Student: The target is a GIY-YIG domain-containing protein from Sphingobacterium.

Target sequence: MKHSVYIITDSNRAYLEVGYCTDITNRLHEIKNSATILFGKATKLSNIVYIANFQTQNEAKQRQQELQQFTRMQRERIIRMKNPNWLNLVPLTSPIETKKVVVYA

Starting minibinder: NFEPDDSMSLFDNAVRLYAYLRHKIRFRLGATARDYRLYRIARRFLQREMRKGRGGSPRYRRLFRRLLREDLAQ

The two are predicted to dock like this:
Amino acid sequence: MKHSVYIITDSNRAYLEVGYCTDITNRLHEIKNSATILFGKATKLSNIVYIANFQTQNEAKQRQQELQQFTRMQRERIIRMKNPNWLNLVPLTSPIETKKVVVYA
Amino acid sequence: NFEPDDSMSLFDNAVRLYAYLRHKIRFRLGATARDYRLYRIARRFLQREMRKGRGGSPRYRRLFRRLLREDLAQ
């Protein structure tokens, strides 16, 4: 079983939330669904910018607690070390399917 | 009347919603059937997040524990 600790953010990087899960794809669906049910709005927290995987829950909980005590600057540093371009590491699906317009000469 | 803060986590906003609805219900401030339903949904969501170690800020985790403890002591 994979135990993951992640940092999720919005597109403006205004907030960095540390979380834990055993299935990051399912967790992202849960976050989106919960935001809709609770607030009637899509969540802006949708980009996974850091993820670390562990074999045991205890290891993951220790890492989660460590990151939860980090300042914002410390969290930014660990993100930059592994993900300097702040890419979304876990895209669920193409949220908008872009139809390609192919023009043949 | 309740608006989530876009700069706060899902968990922290859910605690704010729970506290808002709890207050509205306890003091009979025009709570609707939807408010009672949403209060229960928020409580169950927050309890699940706490159980699975998926909490937000320490401040809001402490607030939720306190409010829930008060509700269960009834």
């Amino acid at each position: 079983m994979k135990h993951s600790v992640y940092i999720i953010t919005d597109s403006n990087r205004a907030y960095l939330e540390v979380g834990y899960c055993t299935d990051i794809t399912n967790r992202l669906h849960e976050i989106k669904n919960s935001a809709t049910i609770l607030f009637g709005k899509a969540t802006k927290l949708s980009n996974i910018v850091y993820i670390a995987n562990f074999q045991t829950q205890n290891e993951a909980k220790q890492r989660q607690q460590e990151l939860q005590q980090f300042t914002r600057m410390q969290r930014e540093r660990i993100i930059r070390m592994k993900n300097p371009n702040w890419l979304n590491l876990v895209p669920l699906t193409s949220p908008i399917e872009t139809k390609k317009v192919v023009v043949y000469a | 009347n309740f608006e989530p803060d876009d700069s706060m986590s899902l968990f922290d906003n859910a605690v704010r919603l729970y506290a808002y609805l709890r207050h509205k219900i306890r003091f009979r401030l025009g709570a609707t059937a939807r408010d009672y339903r949403l209060y229960r949904i928020a409580r169950r969501f927050l309890q699940r997040e706490m159980r699975k170690g998926r909490g937000g800020s320490p401040r809001y985790r402490r607030l939720f524990r306190r409010l829930l403890r008060e509700d269960l002591a009834q």

All structures and binding effects discussed here are predicted by computation, not measured in a laboratory.

What does L38I do in the binder's second helix?

Tutor: L38I is predicted to be neutral. The binder's leucine rests against the target's own L38, while isoleucine only grazes that residue and the target's I37. This lighter hydrophobic contact seems adequate but offers no advantage, so the starting design remains our template, the best design so far.

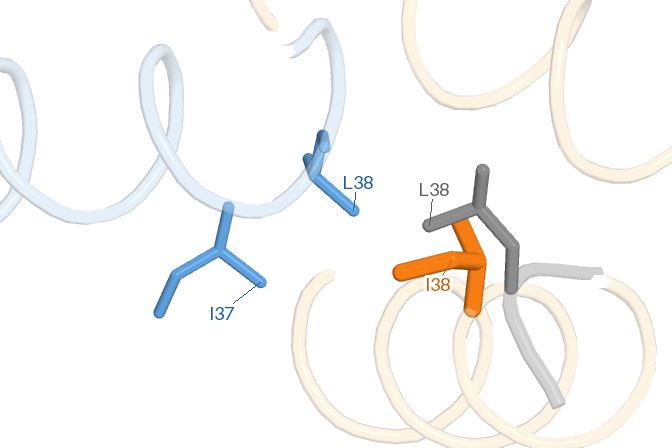
The binder's L38I is shown near target I37 and L38, with the old side chain gray, the new one orange and target residues blue. Only one of the repeated predictions is pictured each time, with dashes for its possible hydrogen bonds; the description keeps to bonds found in a majority of the models.

Student: What about A42L, in the same helix?

Tutor: With A42L the candidate ranks far lower. The small alanine just reaches the target's L38, and with leucine the binder has no reliable predicted placement. Perhaps there is too little room for a larger side chain, so the template keeps alanine.

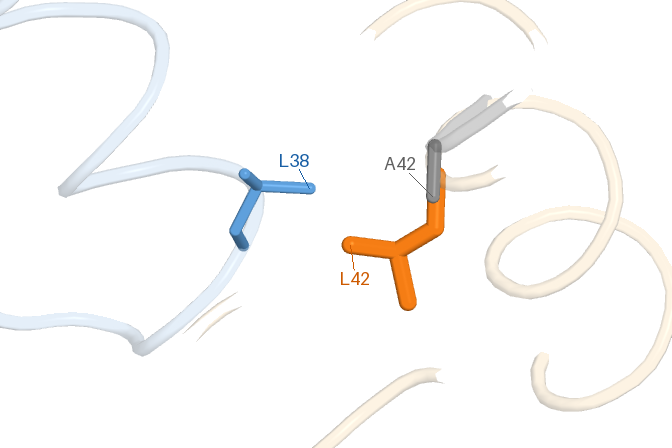
Binder replacement A42L is shown beside target L38.

Student: How does L17V fare in the first helix?

Tutor: L17V is predicted to be strongly deleterious. The binder's leucine lies against the target's hydrophobic L38 and F39, but the valine candidate cannot be positioned with confidence. Valine is shorter and branches next to the backbone, so it may fit that patch poorly. Leucine stays.

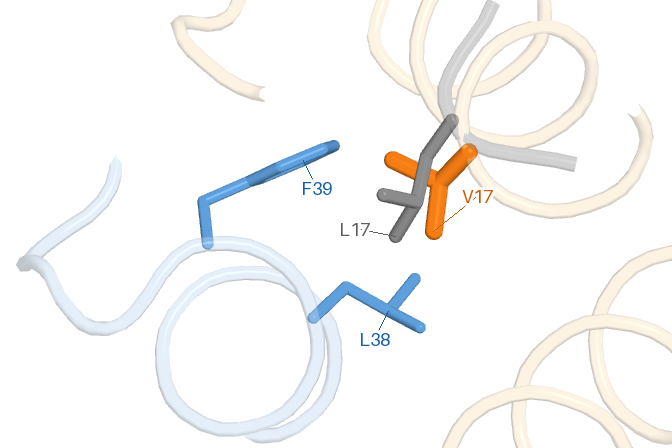
Binder replacement L17V appears with target L38 and F39.

Student: And E3Q together with R48Q?

Tutor: That candidate ranks level with the template, which stays unchanged. Glutamine removes the salt bridge between the binder's loop residue E3 and the target's K41. Binder position 48, in the second helix, has no lasting target contact either way. The bridge looks dispensable, although the two replacements could offset each other.

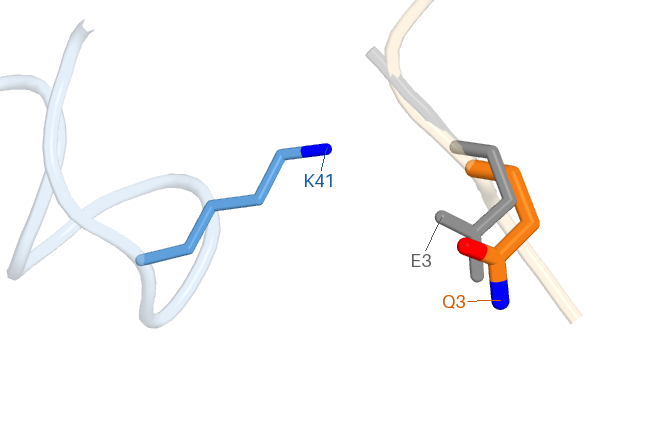
Binder replacement E3Q is drawn with target K41.

Student: What happens with S7R and L63A?

Tutor: The pair is superior by the score, and both replacements enter the template. Binder position 7, in the opening loop, only brushes the target's Y15 as serine or arginine. Position 63, in the third helix, has no consistent target contact before or after. The contacts don't explain the gain, and neither replacement can take the credit alone.

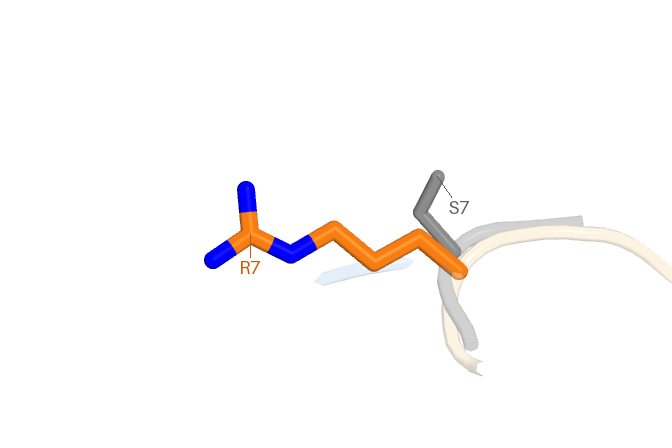
Binder replacement S7R is shown, with no target residue near enough to draw.

Student: What does Y60E do in the third helix?

Tutor: The modelled interface improves, so Y60E is carried forward. Neither tyrosine nor glutamate engages the target steadily. Elsewhere, the binder's L10 gains a backbone hydrogen bond to the target's E17, while the binder's K52 loses one to the target's K61. Any benefit is probably indirect, perhaps through a small shift in how the binder sits.

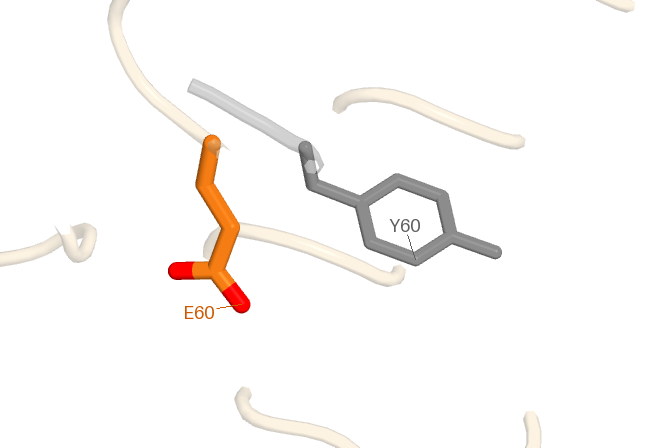
Binder replacement Y60E is shown, with no target residue within drawing range.

Student: How about F45L in the second helix?

Tutor: F45L ranks lower and is dropped. The binder's phenylalanine presses against the target's S34 and L38, which leucine only skims, so the broad ring probably fills this space better. The binder's L10 also loses its bond to target E17 and its contact with target F39. New contacts from binder L10, I41 and K52, to target S34, L38 and K61 respectively, apparently don't compensate.

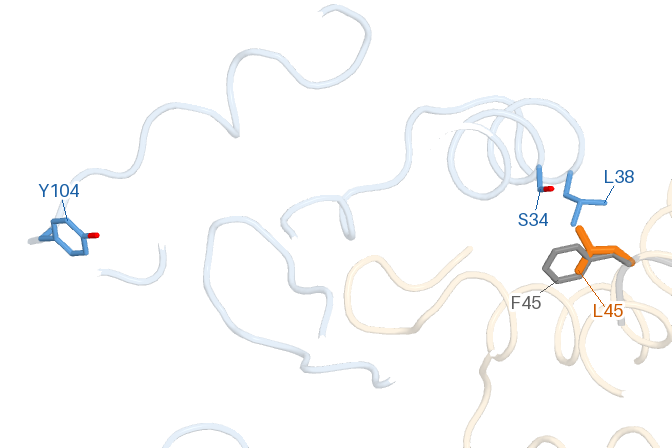
Binder replacement F45L is shown among target S34, L38 and Y104.

Student: What if the binder's opening loop takes R7G?

Tutor: R7G is inferior by the score, so arginine stays. Both residues make only a glancing contact with the target's Y15, which leaves the difference unexplained. Glycine may make the loop too flexible, so this does not establish that arginine beats the original serine.

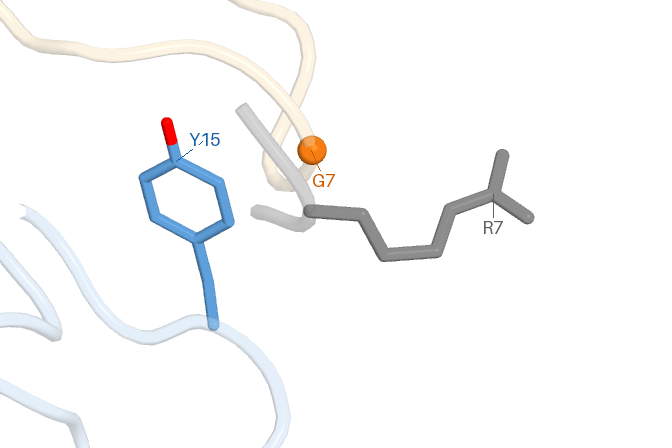
Binder replacement R7G appears beside target Y15.

Student: And P4Y, in that same loop?

Tutor: The modelled interface deteriorates sharply with P4Y, and the template keeps proline. Tyrosine still lies against the target's F39 and K41. However, the binder's D6 stops resting against target K44 and gains a salt bridge to target K41, while binder L10 loses its bond to target E17. Proline restricts the backbone, which may hold this loop in a useful shape.

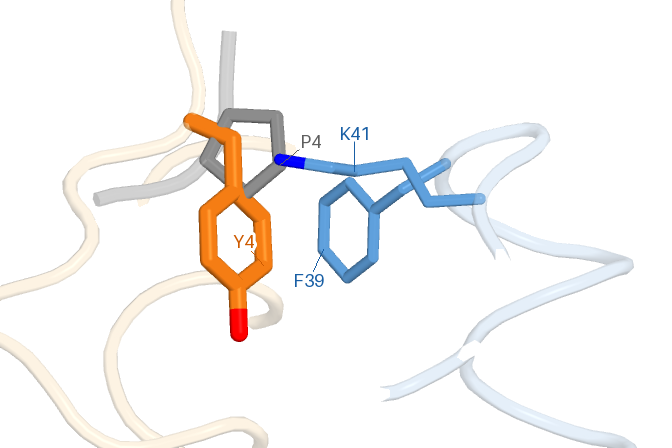
Binder replacement P4Y is drawn with target F39 and K41.

Student: What does E49R do in the second helix?

Tutor: It ranks far lower and is discarded. The binder's glutamate forms a salt bridge with the target's R27, whereas the arginine candidate has no dependable binding arrangement. Reversing the charge removes that bridge and plausibly introduces repulsion from R27.

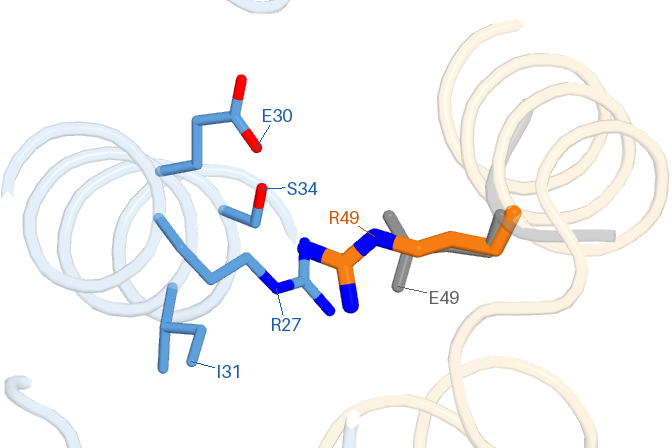
Binder replacement E49R is laid onto the template's pose, with target R27, E30, I31 and S34.

Student: How do I41Y and R48H fare together?

Tutor: They are predicted to be strongly deleterious, and neither is kept. The binder's I41 sits against the target's I37, and tyrosine extends this to target L38, V103 and Y104. Histidine, unlike the arginine before it, touches and hydrogen-bonds to target Y104. Meanwhile, the binder's S9 loses contact with target Y15. The added contacts near the target's C-terminus may disturb the fit elsewhere, though either replacement could be responsible.

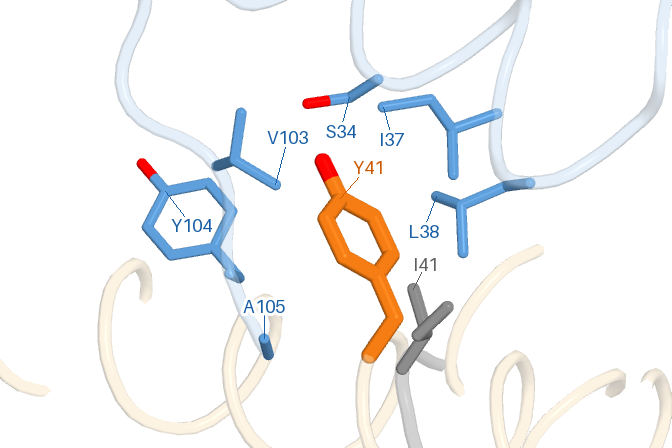
Binder replacement I41Y is shown with target S34, I37, L38, V103, Y104 and A105.

Student: What about R44K with E49L?

Tutor: This candidate is far inferior by the score, so the template stands. Its position on the target is uncertain. In the template, binder R44 in the second helix has no stable target contact, whereas E49 pairs with the target's R27. Leucine cannot form that salt bridge, making E49L the likelier cause, but the pair doesn't separate their effects.

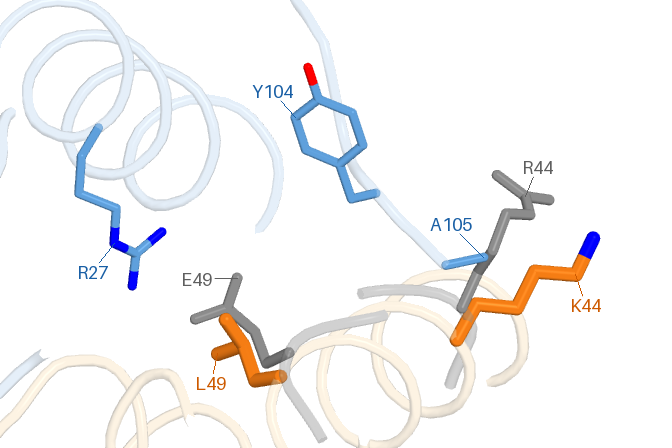
Binder replacements E49L and R44K appear with target R27, Y104 and A105.

Student: And L17M combined with L38Y?

Tutor: The combination ranks much lower, and both leucines stay. In the template, each meets the target's L38, and binder L17 also meets target F39. With flexible methionine and bulky tyrosine, no trustworthy placement emerges. The patch may demand particular shapes, but we cannot tell which replacement does the harm.

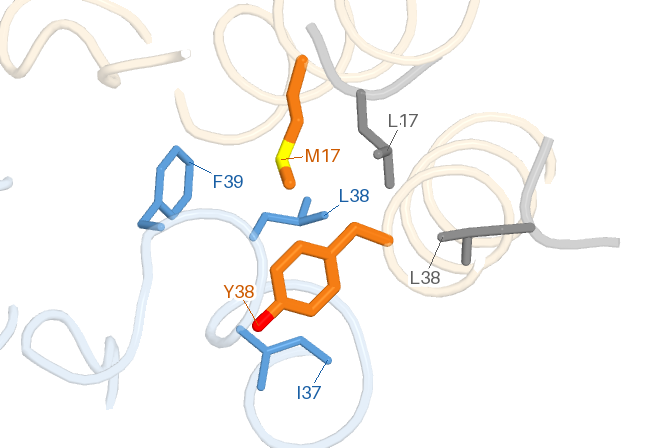
Binder replacements L17M and L38Y are drawn with target I37, L38 and F39.

Student: What does the binder's L38V do on its own?

Tutor: L38V is predicted to be highly deleterious and is left out. Valine still contacts the target's L38, as leucine does, so the contacts give no clear reason. Since isoleucine is tolerated in the starting design, valine's smaller volume is a more plausible problem than its branching.

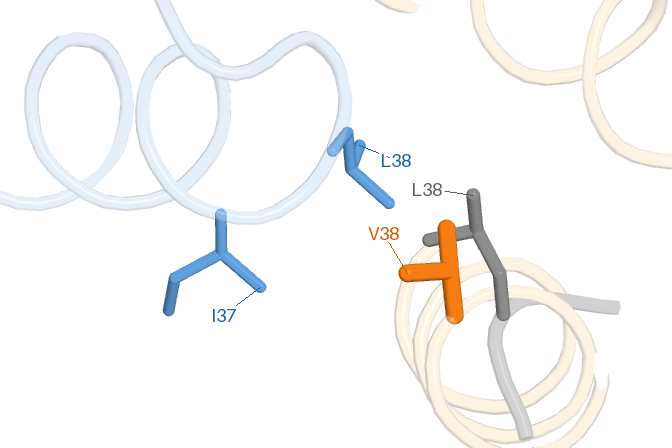
Binder replacement L38V is shown beside target I37 and L38.

Student: How does R22Q fare in the first helix?

Tutor: R22Q ranks higher and joins the template. Neither residue makes sustained contact with the target. Farther along the binder, R54 trades its packing against the target's Y20 for a hydrogen bond between their backbones. Pairing with that target strand may help anchor the binder's loop, though how position 22 brings this about is unclear.

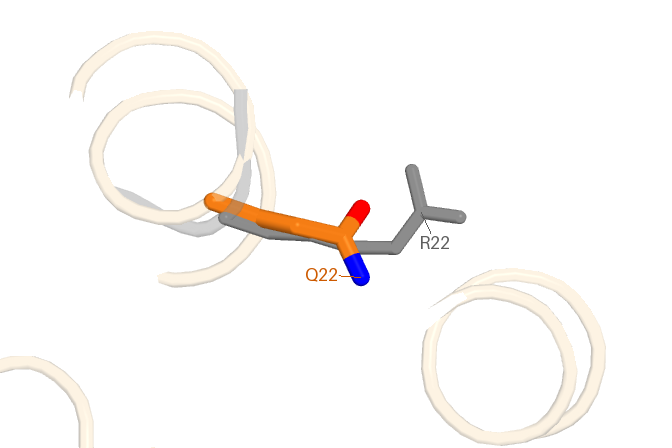
Binder replacement R22Q is shown, with no target residue close enough to include.

Student: What happens with E49D?

Tutor: The modelled interface deteriorates greatly, so glutamate stays. Aspartate keeps the salt bridge to the target's R27, and binder L10 gains contact with target A35. But the binder's G53 and R54 lose their backbone bonds to target K61 and Y20, respectively. The shorter side chain may reach R27 only by displacing the neighbouring loop, suggesting that length matters as well as charge.

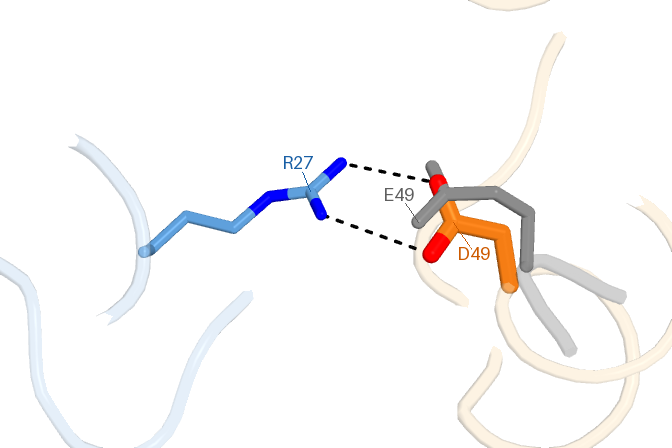
Binder replacement E49D appears with target R27.

Student: What about I41V together with F45M?

Tutor: That pair ranks far below the template and is set aside. Valine only brushes the target's I37 and L38, where isoleucine sits firmly against I37. Methionine keeps phenylalanine's contact with target L38 but not with S34. Binder L38 also loses its packing against target L38, and binder R54 its bond to target Y20. Together, the smaller side chains probably underfill the interface.

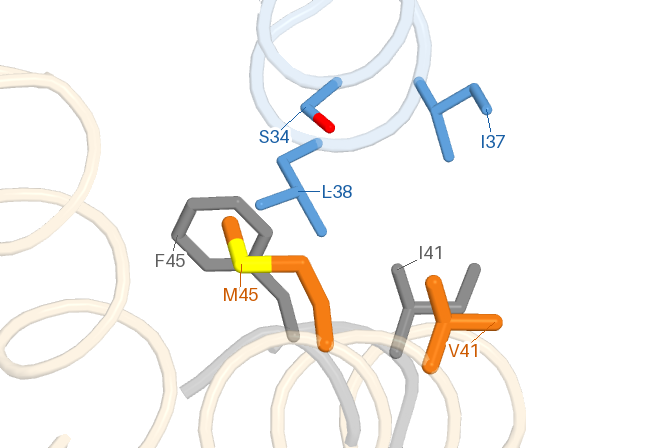
Binder replacements F45M and I41V are shown with target S34, I37 and L38.

Student: How does the binder respond to L17I?

Tutor: L17I is much inferior by the score, so leucine remains. Isoleucine keeps contact with the target's F39 but loses the target's L38, and binder R54 reverts from bonding with target Y20 to resting against it. Isoleucine matches leucine in size but, like valine, branches next to the backbone. Leucine's shape thus seems important for spanning both target residues.

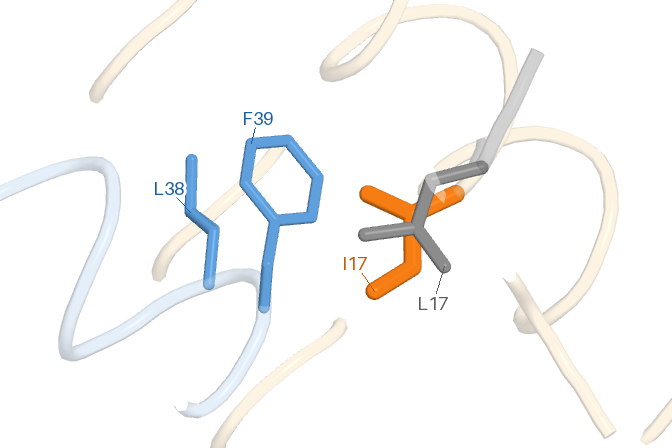
Binder replacement L17I is drawn beside target L38 and F39.

Student: And P4L in the opening loop?

Tutor: P4L is predicted to be strongly deleterious and is not adopted. Leucine retains proline's contacts with the target's F39 and K41, and binder L10 gains one with target A35. Yet binder E3 loses its salt bridge to target K41, binder L10 its bond to target E17, and the two L38 residues their packing. As with tyrosine, keeping the local contacts seems no substitute for proline's rigidity.

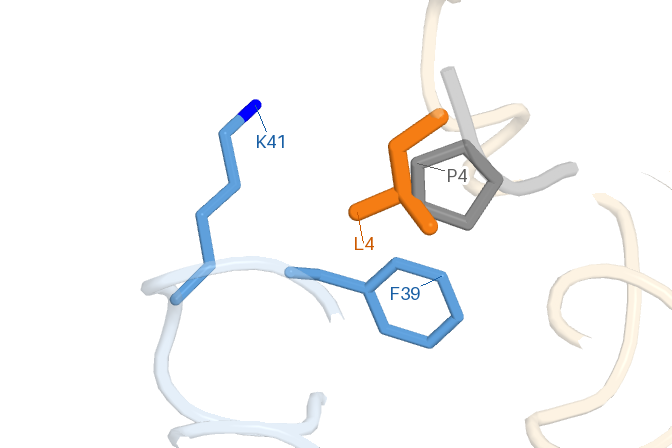
Binder replacement P4L appears with target F39 and K41.

Student: Which design comes out best overall?

Tutor: The template carrying S7R, R22Q, Y60E and L63A ranks far higher than the start, and its interface is confidently predicted.

Final sequence: NFEPDDRMSLFDNAVRLYAYLQHKIRFRLGATARDYRLYRIARRFLQREMRKGRGGSPRERRAFRRLLREDLAQ

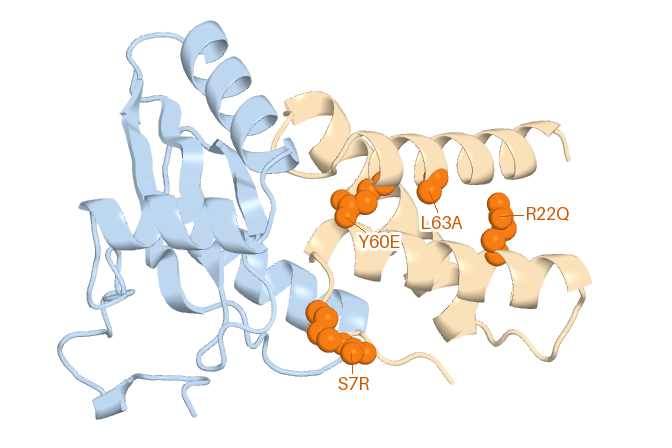
The whole final complex shows the target in pale blue and the binder in pale orange, with side chains that differ from the start as orange spheres.

Student: So what does this target want from a binder?

Tutor: The predictions favor closely fitted hydrophobic side chains over the target's I31, S34, I37, L38 and F39. On the binder, that means leucine at 17, leucine or isoleucine at 38, small alanine at 42 and phenylalanine at 45. Binder I41 is best retained too, although it changes only in paired replacements. Binder F2, L10 and N13 also cover target F39, but no candidate varies them.

Around that patch, the predictions favor proline at binder position 4 and glutamate at 49, facing the target's R27. The best design also has backbone hydrogen bonds from binder L10 to target E17, G53 to target K61 and Q64, and R54 to target Y20. Its salt bridges include binder D6 with target K44 and binder R54 with target E30.

The predictions argue against shrinking the large hydrophobic residues, enlarging position 42, placing valine or isoleucine at 17, replacing P4, putting glycine at 7, and shortening E49 or reversing its charge. All the gains come from positions with little or no target contact, so the predictions favor preserving the fitted interface while varying the residues outside it.